Researcher: The target is adenosylcobinamide kinase from Eubacteriales: MTSGKVILVTGGARSGKSEVAEQLAAAFSGRVIYLATAGVHDDEMVHRVEKHQSRRPAHWATVEETHRLAQALMAVPRGCCVLVDCLTLWITNLLLDDSLPPQGAAEVDKEEYIINETLRMVETARSRELILILVSNQVGCGVVPDNRLGRLFRDVAGRVNQQVAALADRVYLVTAGIPVELKSIAAKIGREEI

The starting design is a 93-residue minibinder: SDDPDEEKALYFVTARDRDSGDNYVFLVMITAKGGKAHAVGTMKDSPEPEKDVIEYDFKVASLDNTAAVKKELLKMFDANGYDVSNIIQQPVN

Predicted starting complex, target first:
């Protein structure tokens, strides 16, 4: 029984990470669902989103979900491939939603809520036996935050990427269009093999 | 700055690069004086954000007209090859 597979695709600006993620999804022989985390807020932006969608294979279903990734994953067919594009936008959507954490939630702040939603997303993908491909931007440490939200974004995005990478079966770092799978070459810190 | 006639506004902008298909988050600082505005967008999810800066000049009576400002931000990002998904105003500092 397959427990699902979680794949993180990350990289810096113009690294080609979205194309690599699409190539990984296209290699899957079964059903692929493209999950768009970007919102659409007026007619002009609807047109641009539709134009971008036409660049993907036409047979991929598109699901739009800006907030509730775990719930969206629960609704897809078991064993399919889901390409989430992207975690960076998802984190931004949650940070900018002043209604979070919801009243009565166990989480004490928004960062804890986002971390727990990340865990729920991964757990759901495994329980549904999905091939989950997550695109996320590499966040640089050389950026000097100049406001509270900018600082929070950097800190939360970094923690989410670390959490997902720890839970993922594969982590691809994409540089200049070249994917490198990090877990197969990672140093084993804190194991007897040091 | 300390200039009392200078307006400032801050926006988070999420956008997709048309060439790569990659999604990015920008922090856009706008300063305006005398009906002229200058916007500087810095890509927050870049390893070298100082090299991923976009700039745009436009006319506006006041930055308080957020609808007019967002319209100009759409033009700014379109001119730089991005498809915007969201534009959200934030407190300055």
């Amino acid at each position: 029984m397959t427990s699902g597979k979680v794949i993180l695709v990350t990289g810096g600006a113009r690294s080609g990470k979205s194309e690599v993620a699409e190539q990984l999804a296209a290699a899957f022989s079964g059903r692929v669902i493209y999950l768009a985390t970007a919102g659409v807020h007026d007619d002009e932006m609807v047109h641009r989103v539709e134009k971008h969608q036409s660049r993907r294979p036409a047979h991929w279903a598109t699901v739009e979900e800006t907030h509730r990734l775990a719930q969206a994953l629960m609704a897809v067919p078991r064993g399919c491939c889901v390409l989430v594009d992207c975690l960076t936008l998802w984190i931004t959507n949650l940070l900018l939603d002043d209604s979070l954490p919801p009243q009565g939630a166990a989480e004490v702040d928004k960062e804890e809520y986002i971390i727990n939603e990340t865990l729920r997303m991964v757990e759901t993908a495994r329980s549904r036996e999905l091939i989950l491909i997550l695109v996320s931007n590499q966040v640089g440490c050389g950026v000097v935050p100049d406001n509270r939200l900018g600082r929070l974004f950097r800190d939360v995005a970094g923690r989410v990427n670390q959490q997902v990478a720890a839970l993922a079966d594969r982590v691809y770092l994409v540089t200049a269009g070249i994917p490198v799978e990090l877990k197969s070459i990672a140093a084993k810190i804190g194991r007897e093999e040091i | 700055s300390d200039d009392p006639d200078e307006e400032k506004a801050l926006y988070f902008v999420t956008a997709r690069d048309r060439d790569s298909g990659d999604n990015y988050v920008f922090l856009v600082m706008i300063t305006a004086k005398g009906g002229k505005a200058h916007a500087v967008g810095t890509m927050k999810d870049s390893p070298e954000p100082e090299k991923d800066v976009i700039e745009y000049d436009f006319k506006v009576a006041s930055l308080d007209n957020t609808a007019a400002v967002k319209k100009e931000l759409l033009k700014m990002f379109d001119a730089n090859g991005y498809d915007v998904s969201n534009i959200i105003q934030q407190p300055v500092n």

How does it sit?

Modeller: Its strands lie across the target's helices and loops. Binder Phe12, Thr14 and Val25 cover target Leu89, Leu96, Leu149 and Phe153, while binder Asp22 meets target Lys17 and Ser18. All structures and binding effects here are computed, with no experimental test.

Researcher: What does the first step, R18W with I87F, do?

Modeller: Binder loop residue Arg18 makes a backbone hydrogen bond to target Arg55 and lies near target Arg48; strand residue Ile87 grazes target His41. Predicted affinity is about the same, so the parent stays. Trp18 now rests on target Lys51 and Phe87 on target Met45, gains perhaps offset by a lost salt bridge to target Arg48.

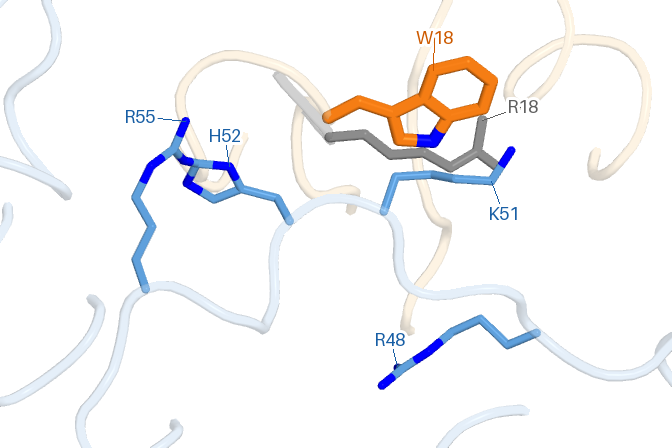
R18W, with the old side chain gray, the new one orange, and target Arg48, Lys51, His52 and Arg55 blue. In every panel, a dashed line is a polar contact in that particular model; the description keeps to bonds found in a majority of the models.

Researcher: And M43D?

Modeller: Met43, on the binder's third strand, lies against target Ala13. The calculation favors the substitution, making this the parent. Asp43 keeps that contact, and binder Asp22 gains hydrogen bonds to the backbone of target Ser15, Gly16 and Lys17. The benefit may therefore be indirect, through how that loop is engaged.

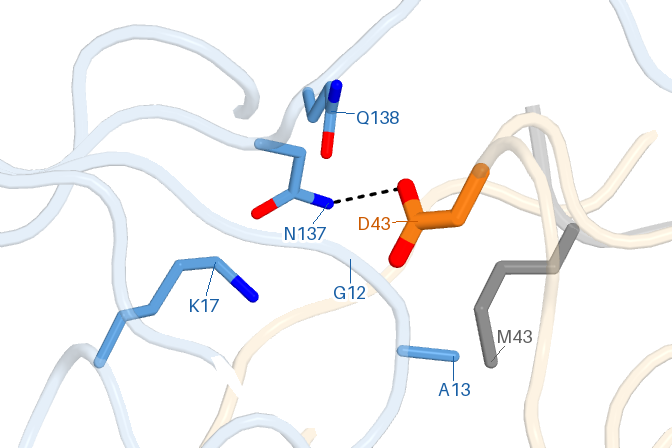
M43D near target Ala13, Lys17 and Gln138, with the old binder laid onto the new pose.

Researcher: What about S85Y with N86R?

Modeller: Both sit on the binder's fifth strand, brushing target Gly39, His41 and Met45. Predicted affinity is higher, and both carry forward. Tyr85 reaches target Ala38 and Leu89, while Arg86 contacts target Gly39 and hydrogen-bonds to target Asn93. Longer side chains probably close a gap, though neither can be credited alone.

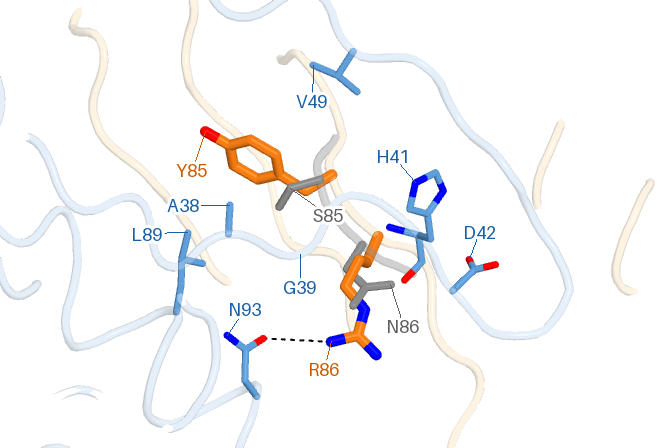
S85Y and N86R with target Ala38, Gly39, Leu89 and Asn93.

Researcher: How does D22Y fare?

Modeller: Asp22, on the binder's second strand, forms a salt bridge with target Lys17 and hydrogen-bonds to the target backbone from Ser15 to Ser18. Tyrosine is strongly disfavored by the calculation and is dropped. No reliable pose emerges. A small carboxylate suits backbone amides beside a lysine, and a bulky neutral ring probably cannot replace it.

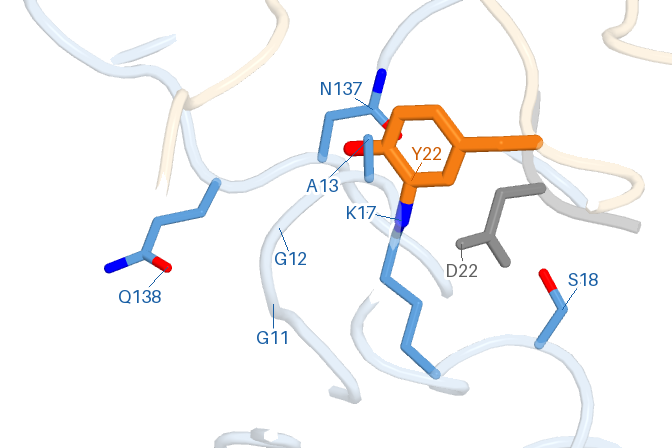
D22Y with target Gly12, Ala13, Lys17 and Ser18.

Researcher: And D22W together with L74G?

Modeller: Binder Asp22 holds that same network, and helix residue Leu74 skims target Met45 and His47. Predicted affinity is far lower, so the parent stands. The binder cannot be placed with confidence. Losing the carboxylate is a likely cause, although glycine could also loosen the helix.

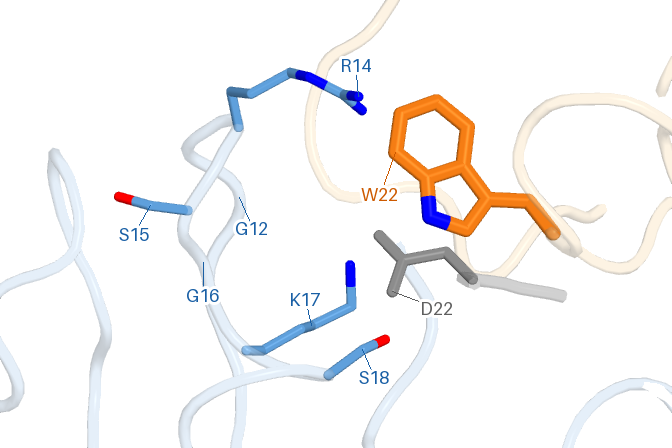
D22W beside target Ser15, Gly16, Lys17 and Ser18.

Researcher: What happens with D43E and Q90Y?

Modeller: In the parent, binder Asp43 touches target Gln138, and loop residue Gln90 lies on target Leu96 and Leu149. The calculation heavily disfavors the pair, and neither is kept. Glu43 only grazes target Val143, while Tyr90 retains both leucines. Either larger side chain might fit poorly, but this step cannot separate them.

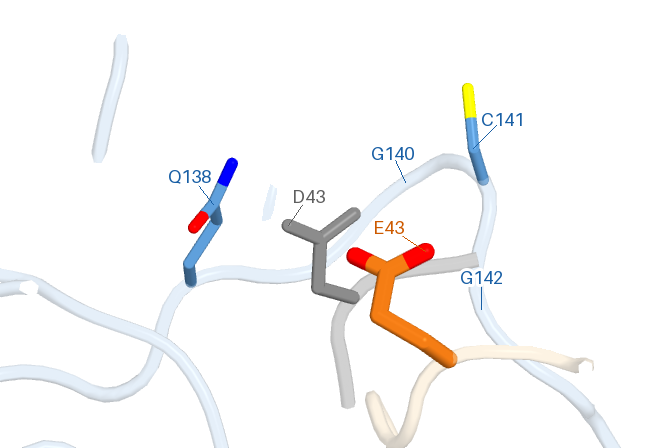
D43E with target Gln138, Gly140, Cys141 and Gly142.

Researcher: How about G41Y with Y85I?

Modeller: Binder Gly41, on the third strand, has no stable target contact; Tyr85 rests on target Ala38 and Leu89. Predicted affinity is lower, so both are set aside. Tyr41 finds no partner, and Ile85 trades target Leu89 for Val49. The cost could come from losing the ring's reach or from crowding at binder position 41.

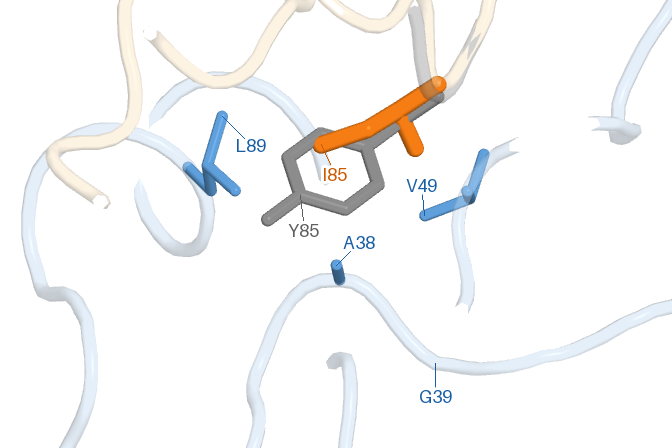
Y85I among target Ala38, Gly39, Val49 and Leu89.

Researcher: What does Q90F do by itself?

Modeller: It replaces the binder glutamine lying on target Leu96 and Leu149. This is strongly disfavored by the calculation, and Gln90 stays. Phe90 touches the same leucines, so the contacts hardly explain the drop. Together with the tyrosine variant, it suggests that an aromatic ring is too bulky here.

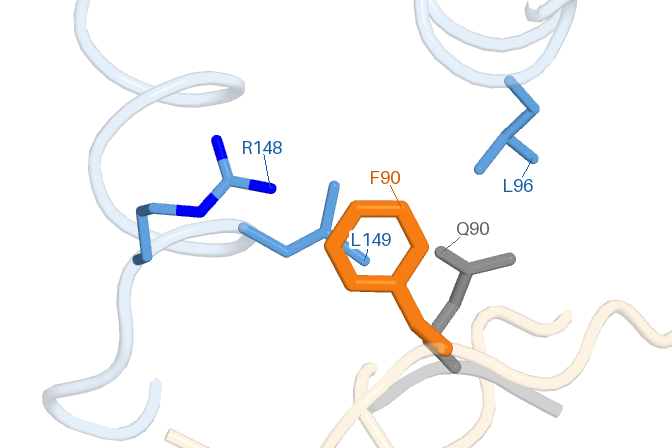
Q90F with target Leu96, Arg148 and Leu149.

Researcher: And R16K?

Modeller: Arg16, on the binder's first strand, has no persistent target contact in this parent. Predicted affinity is essentially unchanged, and arginine remains. Lys16 just brushes target Tyr34 and Gln53, consistent with a charge-preserving swap at a lightly engaged position.

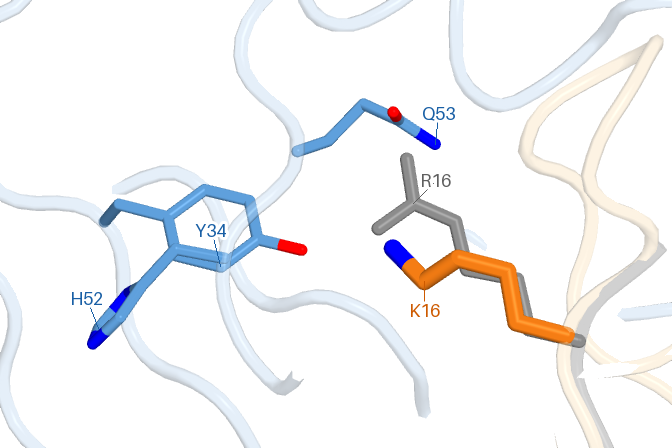
R16K near target Tyr34, His52 and Gln53.

Researcher: What comes of K44L with Q90V?

Modeller: Binder loop residue Lys44 touches target Cys141, and Gln90 still meets the two target leucines. The pair is favored by the calculation and joins the parent. Leu44 nestles against target Pro145, Gly150 and Phe153, with a backbone hydrogen bond to Arg154; Val90 keeps target Leu149. Binder Leu27, Thr42 and Asp45 also gain contacts. Aliphatic side chains plausibly suit this largely nonpolar patch, though their separate contributions are unknown.

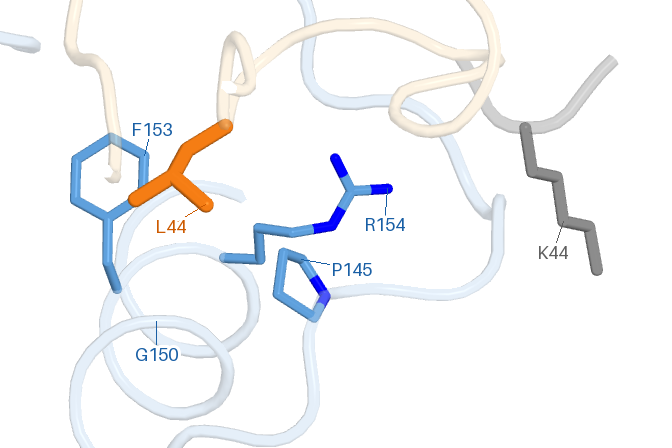
K44L with target Pro145, Gly150, Phe153 and Arg154, the old binder laid onto the new pose.

Researcher: What about R18N?

Modeller: Binder Arg18 now makes only glancing contact with target His52. With asparagine, predicted affinity is much lower, so arginine is retained. The variant has no dependable pose, and that faint contact does not explain why. Since tryptophan was tolerated in an earlier pair, loop shape may matter more than charge.

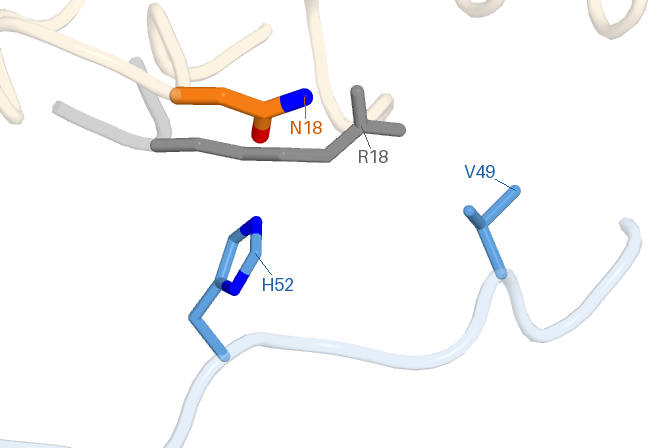
R18N near target Val49 and His52, with the variant laid onto the parent's pose.

Researcher: And L74A with V90I?

Modeller: Binder Leu74 leans on target His47, and Val90 on target Leu149. The calculation has no clear preference, leaving the parent in place. Ala74 touches target Met45 instead, and Ile90 stays on target Leu149. Both sites seem to tolerate these aliphatic exchanges.

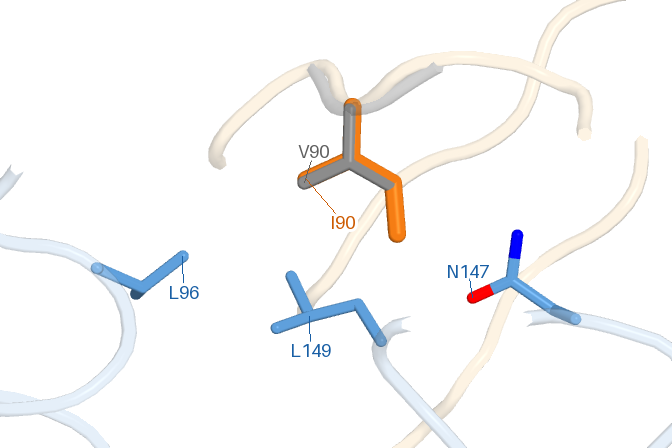
V90I beside target Leu96, Asn147 and Leu149.

Researcher: How does I88W compare?

Modeller: Ile88, on the binder's fifth strand, contacts target Leu96. Tryptophan gives higher predicted affinity and is carried forward. It spans target Thr92 and Leu96, a helical turn apart. That broader cover probably outweighs the lost hydrogen bond between binder Arg86 and target Asn93.

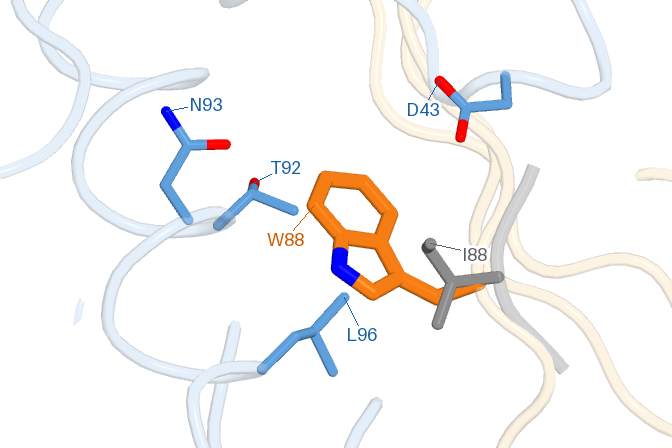
I88W with target Thr92, Asn93 and Leu96.

Researcher: What does F26Y change?

Modeller: Phe26 lies on the binder's second strand without a lasting target contact. Predicted affinity holds about level, so phenylalanine stays. Tyr26 does not engage the target either, which presumably leaves its hydroxyl little to contribute.

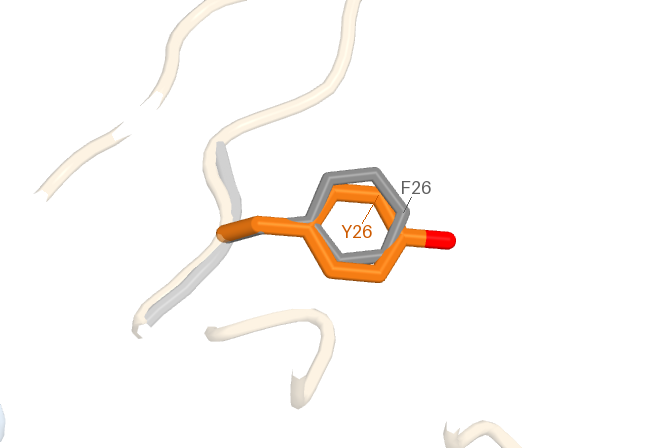
F26Y, with no target residue close enough to be drawn.

Researcher: And D43M?

Modeller: Binder Asp43 now scarcely reaches target Ala13. The return to methionine is favored by the calculation and enters the parent. Met43 settles on target Ala13, and binder Phe12, Tyr24 and Val25 gain packing, while Asp22 loses its bonds to target Ser15 and Gly16. Because the reverse substitution was favored earlier, the preference here appears to depend on the surrounding residues.

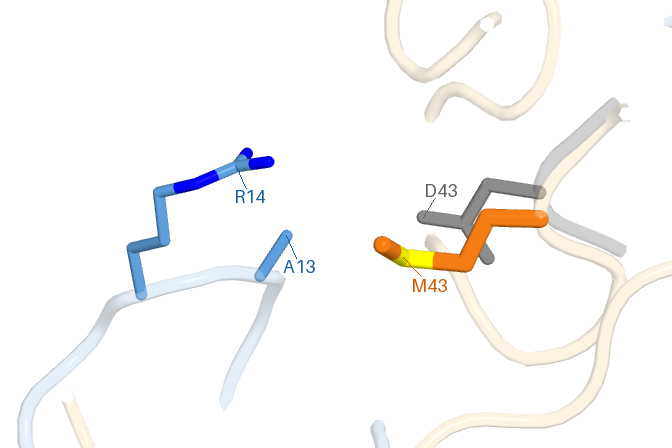
D43M beside target Ala13 and Arg14.

Researcher: What about L27Y with P47Y?

Modeller: Binder strand residue Leu27 covers target Pro145 and Asn147, and loop residue Pro47 meets target Gly12 and Gln138. Predicted affinity is lower, and the pair is dropped. Tyr27 loses target Asn147, while Tyr47 adds target Cys141 and a hydrogen bond to Gln138. The packing just gained by binder Phe12, Tyr24 and Val25 disappears, suggesting that added bulk displaces the sheet.

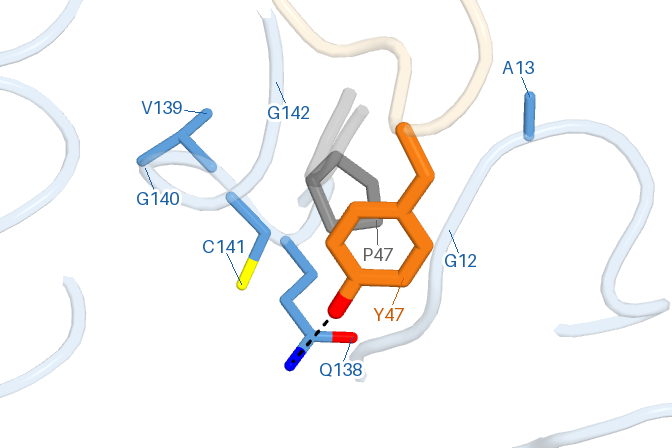
P47Y with target Gly12, Gln138 and Cys141.

Researcher: How does D22L fare?

Modeller: Binder Asp22 still pairs with target Lys17 and hydrogen-bonds to target Ser18. The calculation disfavors leucine, so aspartate remains. Leu22 touches target Ser18, but its side chain offers neither charge nor hydrogen bonds, a likely shortcoming given how the aromatic replacements fared.

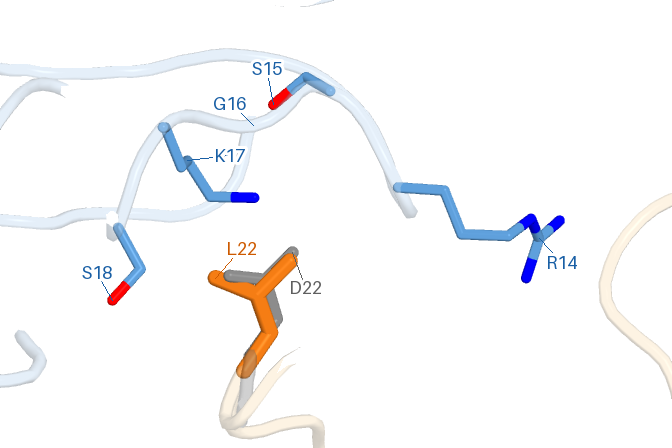
D22L with target Gly16, Lys17 and Ser18.

Researcher: And N93S?

Modeller: Asn93, the binder's C-terminal residue, shares a backbone-to-backbone hydrogen bond with target Arg148. Predicted affinity barely moves, and the parent is kept. Ser93 makes the same bond, which probably explains why the side chain matters little.

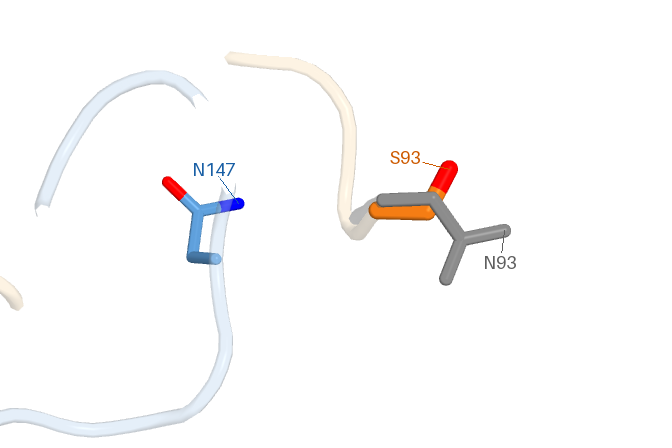
N93S near target Asn147.

Researcher: Which design is best overall?

Modeller: The one carrying K44L, S85Y, N86R, I88W and Q90V, with methionine back at position 43. Its modelled interface is confident, and its predicted affinity is far higher than the starting design's.

Its sequence is: SDDPDEEKALYFVTARDRDSGDNYVFLVMITAKGGKAHAVGTMLDSPEPEKDVIEYDFKVASLDNTAAVKKELLKMFDANGYDVYRIWQVPVN

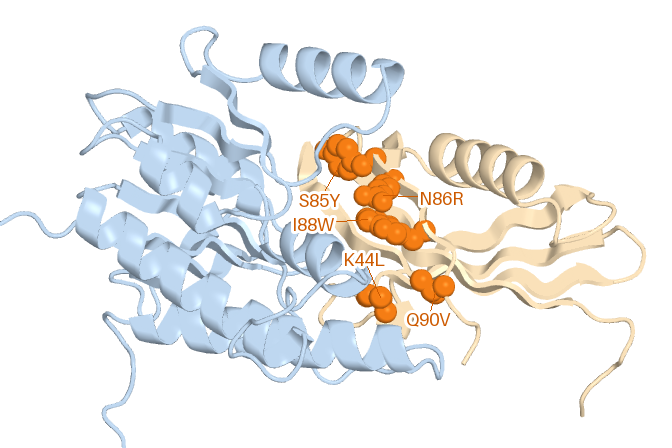
The final complex, with the target pale blue, the binder pale orange and side chains that differ from the start as orange spheres.

Researcher: What does this target want from a binder?

Modeller: The predictions favor a polar anchor beside broad nonpolar packing. The anchor is binder Asp22, a small acid facing target Lys17 and Ser18. Binder Phe12, Thr14 and Val25 cover the target's helices, and a large aromatic at binder position 88 extends that cover over target Thr92 and Leu96. Two binder pairs are also favored: aliphatic Leu44 and Val90 around target Phe153 and Leu149, and long Tyr85 and Arg86 toward target Ala38 and His41. Binder position 43 takes methionine or aspartate according to context.

On the binder, the predictions argue against bulky neutral residues at 22, aromatics at 90 and asparagine at 18. They also disfavor G41Y with Y85I and L27Y with P47Y, each judged only as a pair.